# Fitting a two-helix minibinder to a bacterial LysM protein

The starting design is a 68-residue minibinder with two helices, and it has no well-defined place on its target, a bacterial LysM domain-containing protein. All the structures and outcomes here come from a computational model and have not been verified by measurement.

Target sequence: MSFFSFIKDVGEKILGLASAAEINAADLKKDLDALGLDTKDLTVELDGDNVVLKGTAKDQETLEKAVLEVGNKLGIAGVKTDGVKVASAGEESRFYEVKKGDTLWKIAEECYGKGKGAQYNVIFEANTPMLKHPDKIFPGQKLRIPAL

Starting binder: NKNESSEERQKRIMKIIYKVMIEDDKEMIKKYKKKLKKEKDKKKRKDLKMIIRIHRNPIMIFRQEIAQ

Predicted complex (target, then binder):
């Protein structure tokens, strides 16, 4: 997958407010590197409302976490990854867009089946360190949904 | 605020989103507390209490984020 779509104006979707947040590529790179993932060989550029990632990611998981960190920022409409080489190929994850009223428990039931809400920690761990707490999600945010 | 940085604006908009989410969670808690008052089955009561907790816990987290 070489392009990931995001909800550019979560504030507008939820609140009816136009977002005019200006995004800085250097700040995105700083935030990405602060996660402690091995992302030093990734560069971050902007092409309008899209982030362009280039360089090398260690594996598919590292790439996907980088995509989510930069893409879930307010004002980003997409992330382009066609310029990224993944050193250790792996399976692509399913992604889920958080909806109003969702919790990780409800998302686990939606994605894994009725009665699987207790598996919400599997989703939480798949989205660390970007998620700081299992309850700290917002509508429009995209999450990785790993296979059980 | 037109003169704020991108980071400041993102933080401000997220605070507004968290305020809306708190009110939504309060409504859900109220709804499930009414259901809990009527429910007599022990297993269903346990499930309703869990749902209430799931909606209550984020409120505290969101308030902390708003207060920063």
């Amino acid at each position: 997958m070489s392009f990931f779509s995001f909800i550019k104006d979560v504030g507008e979707k939820i609140l009816g407010l136009a977002s005019a947040a200006e995004i800085n590529a250097a700040d995105l790179k700083k935030d990405l590197d602060a996660l402690g993932l091995d992302t030093k060989d990734l560069t971050v550029e902007l092409d309008g409302d899209n982030v362009v990632l280039k360089g090398t990611a260690k594996d598919q998981e590292t790439l996907e976490k980088a995509v989510l960190e930069v893409g879930n920022k307010l004002g980003i409409a997409g992330v382009k990854t066609d310029g990224v080489k993944v050193a250790s190929a792996g399976e692509e994850s399913r992604f889920y867009e958080v909806k109003k009223g969702d919790t990780l428990w409800k998302i686990a039931e939606e994605c894994y089946g009725k009665g699987k809400g207790a598996q919400y920690n599997v989703i939480f761990e798949a989205n660390t360190p970007m998620l700081k707490h299992p309850d700290k999600i917002f509508p429009g945010q995209k999450l990785r949904i790993p296979a059980l | 605020n037109k003169n704020e940085s991108s980071e400041e604006r993102q933080k401000r908009i997220m605070k507004i989103i968290y305020k809306v989410m708190i009110e939504d969670d309060k409504e859900m808690i109220k709804k499930y507390k009414k259901k809990l008052k009527k429910e007599k089955d022990k297993k269903k009561r346990k499930d309703l209490k869990m749902i209430i907790r799931i909606h209550r816990n984020p409120i505290m987290i969101f308030r902390q984020e708003i207060a920063q």

Each variant makes one mutation in the binder and is compared with the reference, meaning the best design up to that point.

## Both helices and the target's K106 to F138 stretch

The predicted outcome of I51F, in helix 2, is a gain in binding. With isoleucine there is no dependable pose to examine, while phenylalanine rests against the target's K106. A lysine has a long hydrocarbon stem beneath its charge, and a broad ring may find useful surface there. This variant becomes the reference.

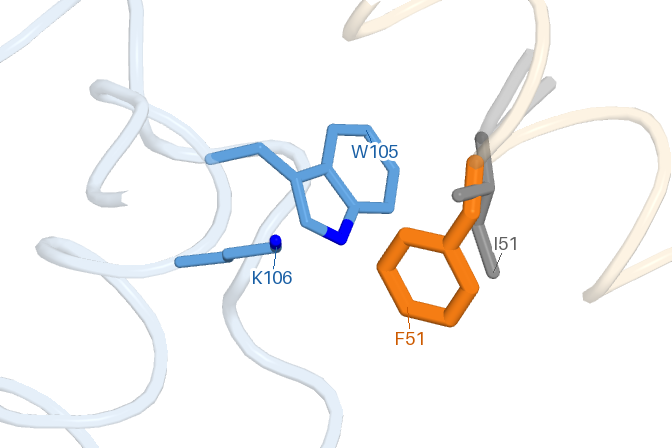
Close-up of I51F near target W105 and K106, with the old side chain in gray, the new one in orange and the target's residues in blue. Dashes in these pictures mark polar contacts in a single prediction; the text follows the consensus of the predictions, so the two can differ.

E65R, farther along helix 2, is worth a look because it is predicted to impair binding severely. The binder's E65 lies against target K136 and forms a salt bridge with it. With arginine, the model can no longer place the binder reliably, plausibly because an attraction has become a repulsion. The glutamate stays.

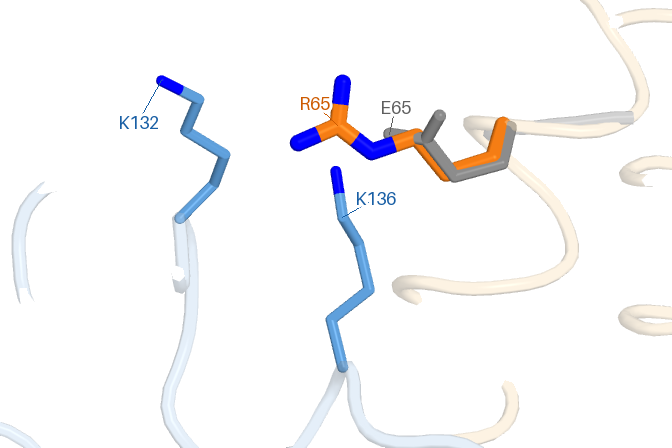
E65R near target K132 and K136, with the variant laid onto the earlier design's pose.

For M14L, in helix 1, the computed verdict is a loss. Methionine packs against the target's F138, whereas leucine gives up that contact and only grazes target L74. Both side chains are hydrophobic, so the difference probably lies in methionine's longer, more flexible reach. M14 is kept.

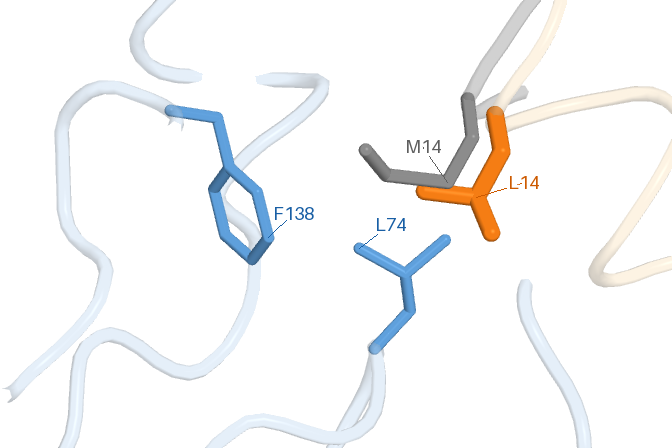
M14L beside target L74 and F138.

The E65Q variant's affinity is estimated to be lower than the reference's. Glutamine has nearly the shape of glutamate but cannot form the salt bridge to target K136, and the pose again becomes uncertain. Together with the larger loss for arginine, this suggests that the negative charge itself matters, so E65 remains.

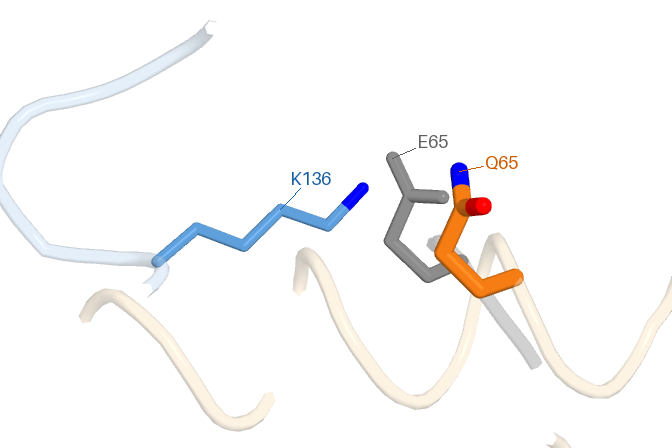
E65Q beside target K136.

With I54F in helix 2, the modelled complex is likely tighter than with the reference. Isoleucine already touches the target's T103 and W105, and phenylalanine keeps both while reaching Y120. A larger ring seems well suited to this aromatic patch. Elsewhere, binder Y32 gains a hydrogen bond to target K106, and binder H55 settles against target G101. The reference now carries I51F+I54F.

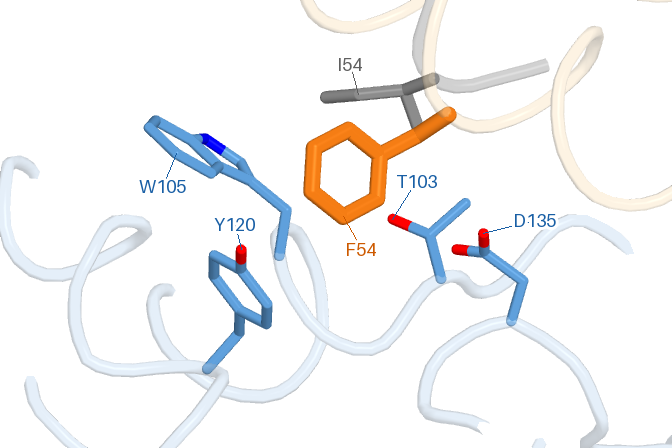
I54F among target T103, W105, Y120 and D135.

## Along helix 1

With Q10E, predicted affinity decreases. The binder's Q10 packs against target L74 and hydrogen-bonds to its backbone. Glutamate keeps the packing but loses the bond, presumably because it has no amide group to donate a hydrogen. Binder I13 and M14 also lose touch with target A21 and L74, respectively. A new salt bridge from binder D24 to target K100 does not compensate, and Q10 is retained.

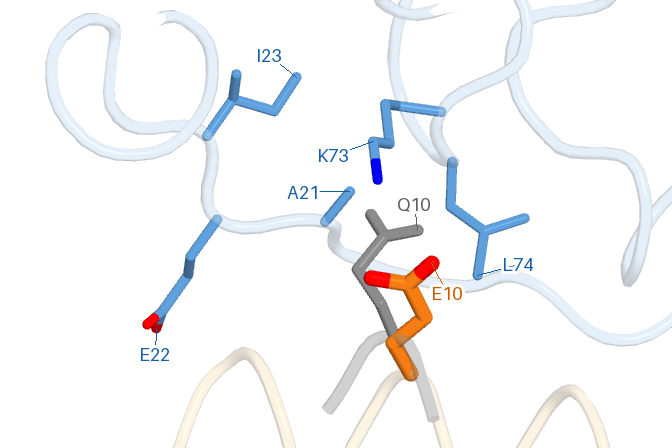
Q10E with target A21, E22, I23, K73 and L74.

The computed outcome of I22V is a loss of binding. Neither side chain makes a lasting contact with the target, though binder V20 loses its packing against target L15. The effect may be indirect, and the contacts do not really explain it. The isoleucine stays.

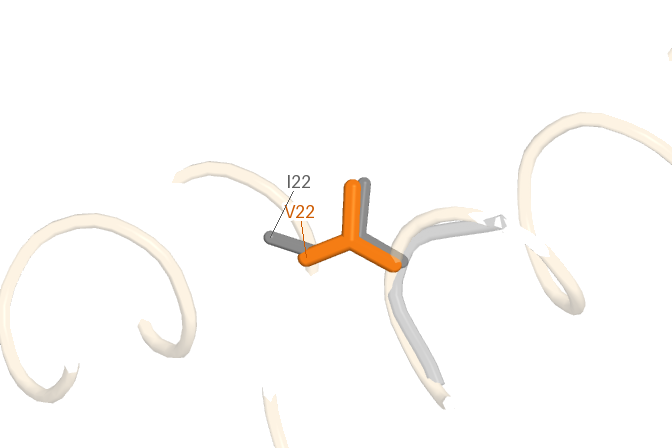
I22V, with no target residue close enough to be drawn.

Y18L deserves a look because it weakens binding in the model. Tyrosine only brushes target K136, and leucine picks up packing against target F138. Farther up the helix, however, binder R9 loses its contact with target A21 and its salt bridge to target E22, while binder Q10 loses its bond to the L74 backbone. The local gain seems to cost more elsewhere, so Y18 is kept.

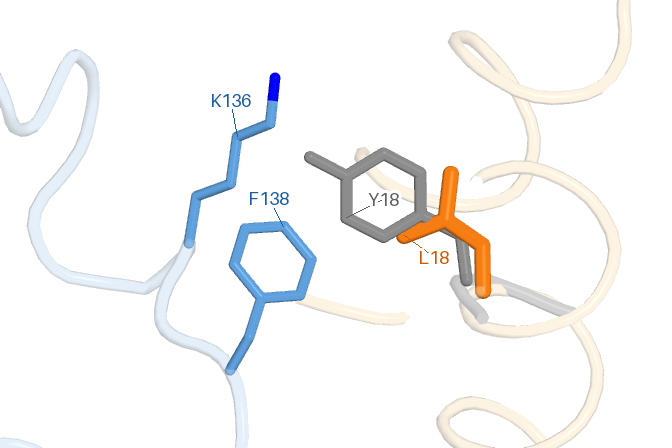
Y18L beside target K136 and F138.

## Around the target's H133 to F138 loop and W105

For I61K, in helix 2, the predicted verdict is a heavy loss. Isoleucine packs against the target's H133 and K136, while the lysine variant has no reliable pose. Replacing a nonpolar contact with a positive charge next to K136 is the likely problem. I61 stays.

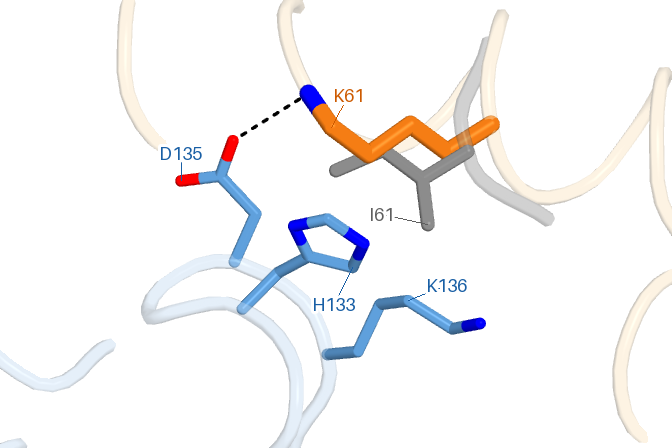
I61K near target H133, D135 and K136.

The M14E variant's affinity is estimated to be far below the reference's. Methionine in helix 1 now spans the target's L74 and F138, and glutamate holds on to neither. Binder Y18 and F62 move in on F138, but binder R9 loses target A21 and binder Q10 lets go of L74. Read alongside M14L, this suggests that the site needs both reach and nonpolar character. M14 is kept again.

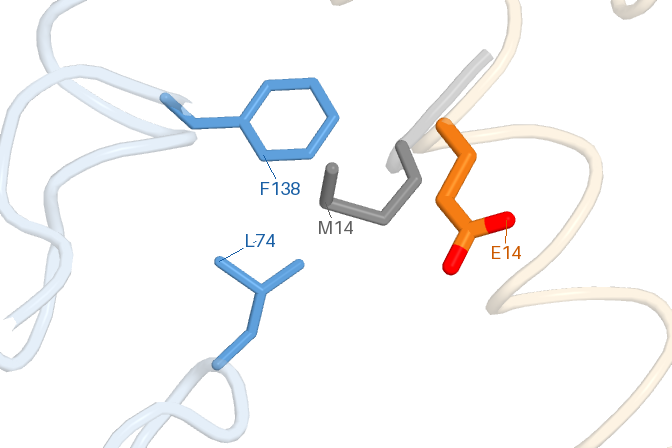
M14E beside target L74 and F138.

With M50E in helix 2, the modelled complex is likely looser than with the reference. Methionine lies against the target's W105, while glutamate makes no stable contact. A carboxylate probably prefers water to the surface of a tryptophan ring, and the mutation is dropped.

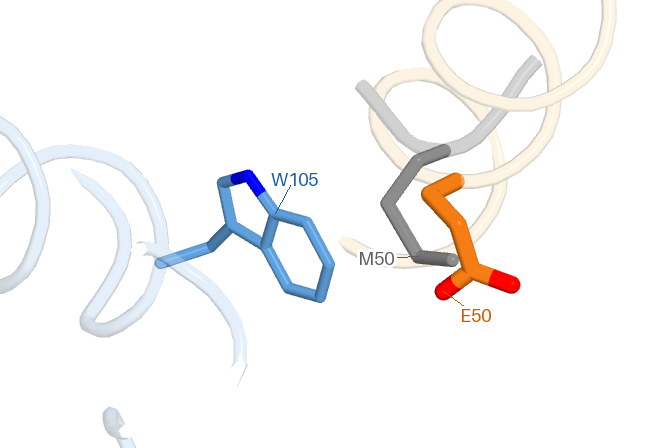
M50E beside target W105.

## The N-terminal end of helix 1

With S6H, predicted affinity falls sharply. Serine hydrogen-bonds to the backbone of target E22, and histidine trades that bond for packing against target I23 and D27. Binder I13 and M14 also come away from target A21 and L74, respectively. The bulkier ring may be nudging the helix out of place. S6 remains.

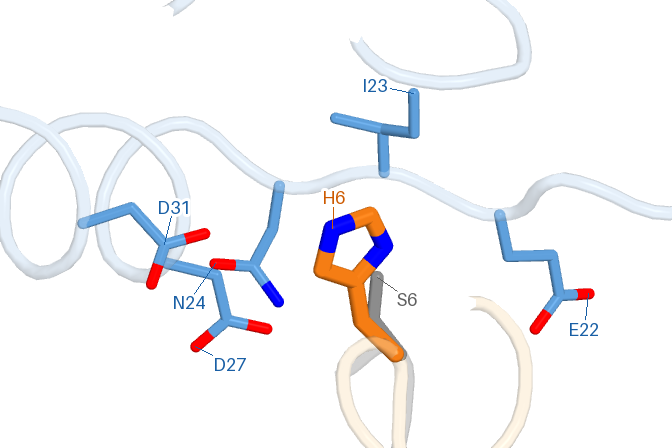
S6H among target E22, I23, N24, D27 and D31.

The predicted outcome of E7L is a gain in binding. Glutamate sits close to the target's D31, putting like charges together. Leucine removes that conflict, packs against target I23, D27 and D31, and forms a hydrogen bond to D27 through its backbone.

Next door, binder S6 now touches target I23 and hydrogen-bonds to D27 and the N24 backbone, although binder R9 gives up target A21 and its salt bridge to E22. Relieving the repulsion probably lets this end of the helix settle against the acidic surface. The reference becomes E7L+I51F+I54F.

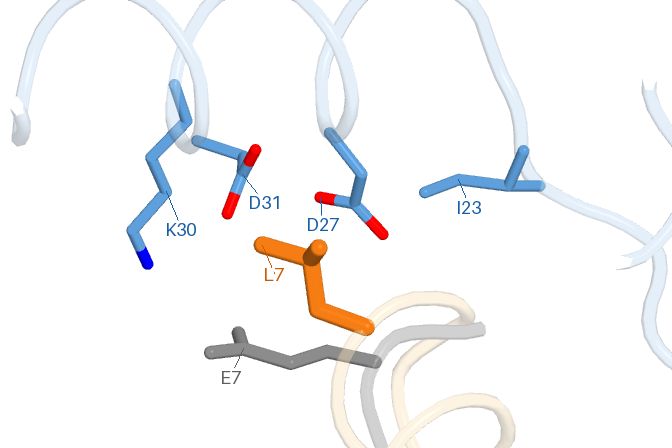
E7L with target I23, D27, K30 and D31.

S6E merits a look because it is predicted to impair binding badly. Serine's packing on target I23 and its hydrogen bonds to N24 and D27 disappear, and the glutamate ends up against the like-charged target E22. Binder L7 loses its hold on target D27 and D31 too. Binder R9 gains a bond to the backbone of target A20, but the mutation is not kept.

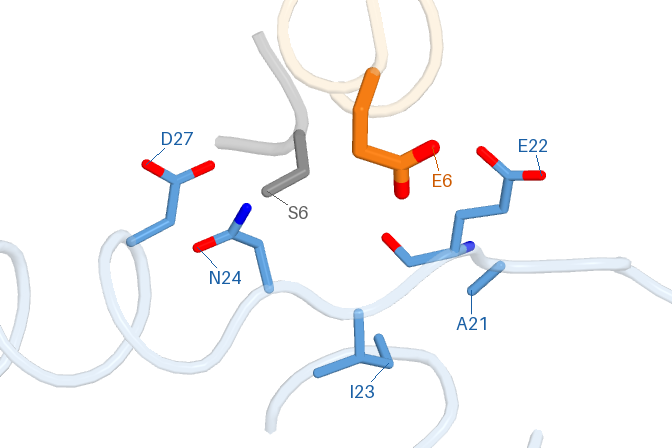
S6E among target A21, E22, I23, N24 and D27.

For S6D, the computed verdict is another large loss. The shorter acid also forfeits serine's contacts and just skims target E22. Binder L7 loses its backbone bond to target D27, and binder Q10 its bond to the backbone of target A21. With histidine, glutamate and aspartate all faring poorly, the site appears to favor a small, uncharged hydrogen-bonding group. Serine stays.

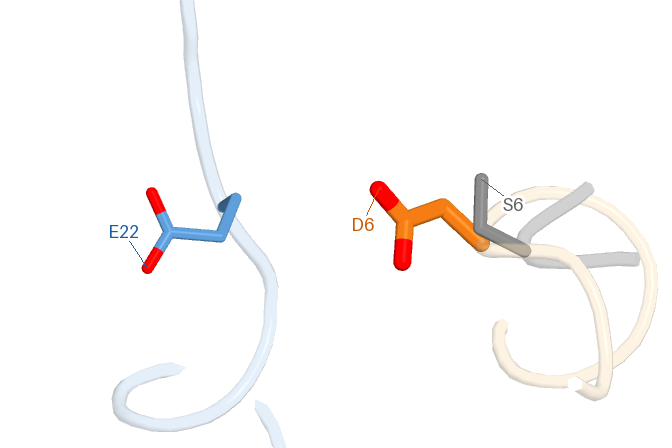
S6D near target E22, with the old binder laid onto the new pose.

## Helix 2 beside the target's D135

The N57D variant's affinity is estimated to be lower than the reference's. Asparagine makes only light contact with target D135. Aspartate is almost the same size but brings a negative charge close to that carboxylate, so repulsion is the likely cause. N57 is retained.

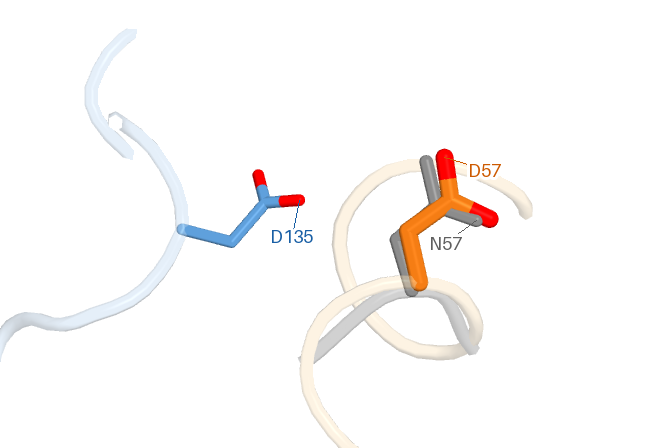
N57D beside target D135.

With P58G, the modelled complex is likely tighter than with the reference. Proline packs against target D135, which glycine hardly reaches, so the new contacts lie elsewhere. Binder Y18, M21 and M28 pack against target K136, I14 and G101, respectively, while binder H55 loses a hydrogen bond to target K106. Removing a rigid proline may let the helices seat themselves better. The mutation is carried forward.

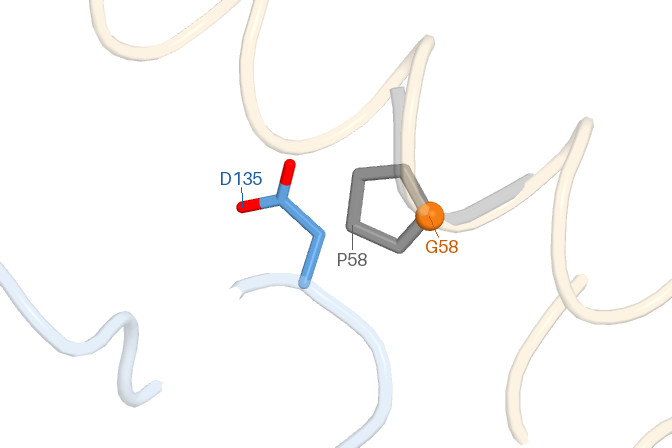
P58G beside target D135.

## What this target wants

The best design is E7L+I51F+I54F+P58G. It is predicted to bind far better than the starting design, and the model is confident in its interface.

Final binder: NKNESSLERQKRIMKIIYKVMIEDDKEMIKKYKKKLKKEKDKKKRKDLKMFIRFHRNGIMIFRQEIAQ

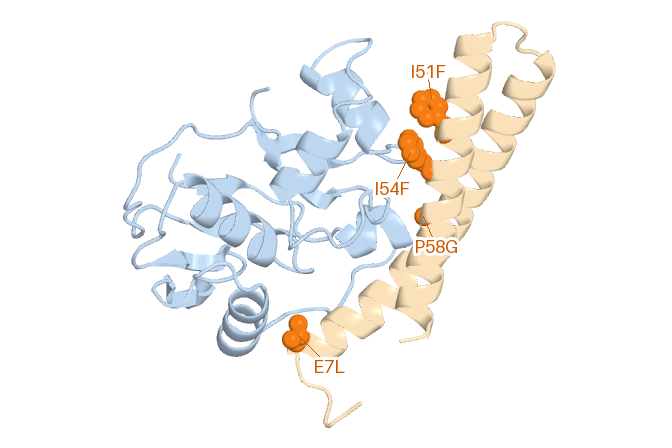
The whole final complex, with the target in pale blue, the binder in pale orange and the side chains that differ from the start as orange spheres.

On helix 1, the predictions favor a small, neutral S6 and a nonpolar L7 against the target's I23, D27 and D31. Binder Q10 supplies an amide for the backbones of target A21 and L74, and M14 provides a long hydrophobic link between target L74 and F138. Binder I13, I16, I17, V20 and M21 extend the nonpolar face across target I14, L15, A21, L74, F138 and P139, although none of them was varied. Y18 and I22 both fare better than their smaller replacements.

On helix 2, the predictions favor nonpolar and aromatic side chains around the target's W105: M50, F51 and F54, with F54 also reaching target T103 and Y120. A neutral N57 hydrogen-bonds to target D135 in the final model, and glycine is preferred to proline at position 58. Target K136 is best met by a hydrophobic I61 and a negatively charged E65.

The predictions argue against acids facing the target's E22, D27, D31 or D135, positive charges beside its K136, and bulk at binder position 6. They also disfavor putting a charge in place of the methionines that cover the target's aromatic rings, or in place of the glutamine that bonds to its backbone.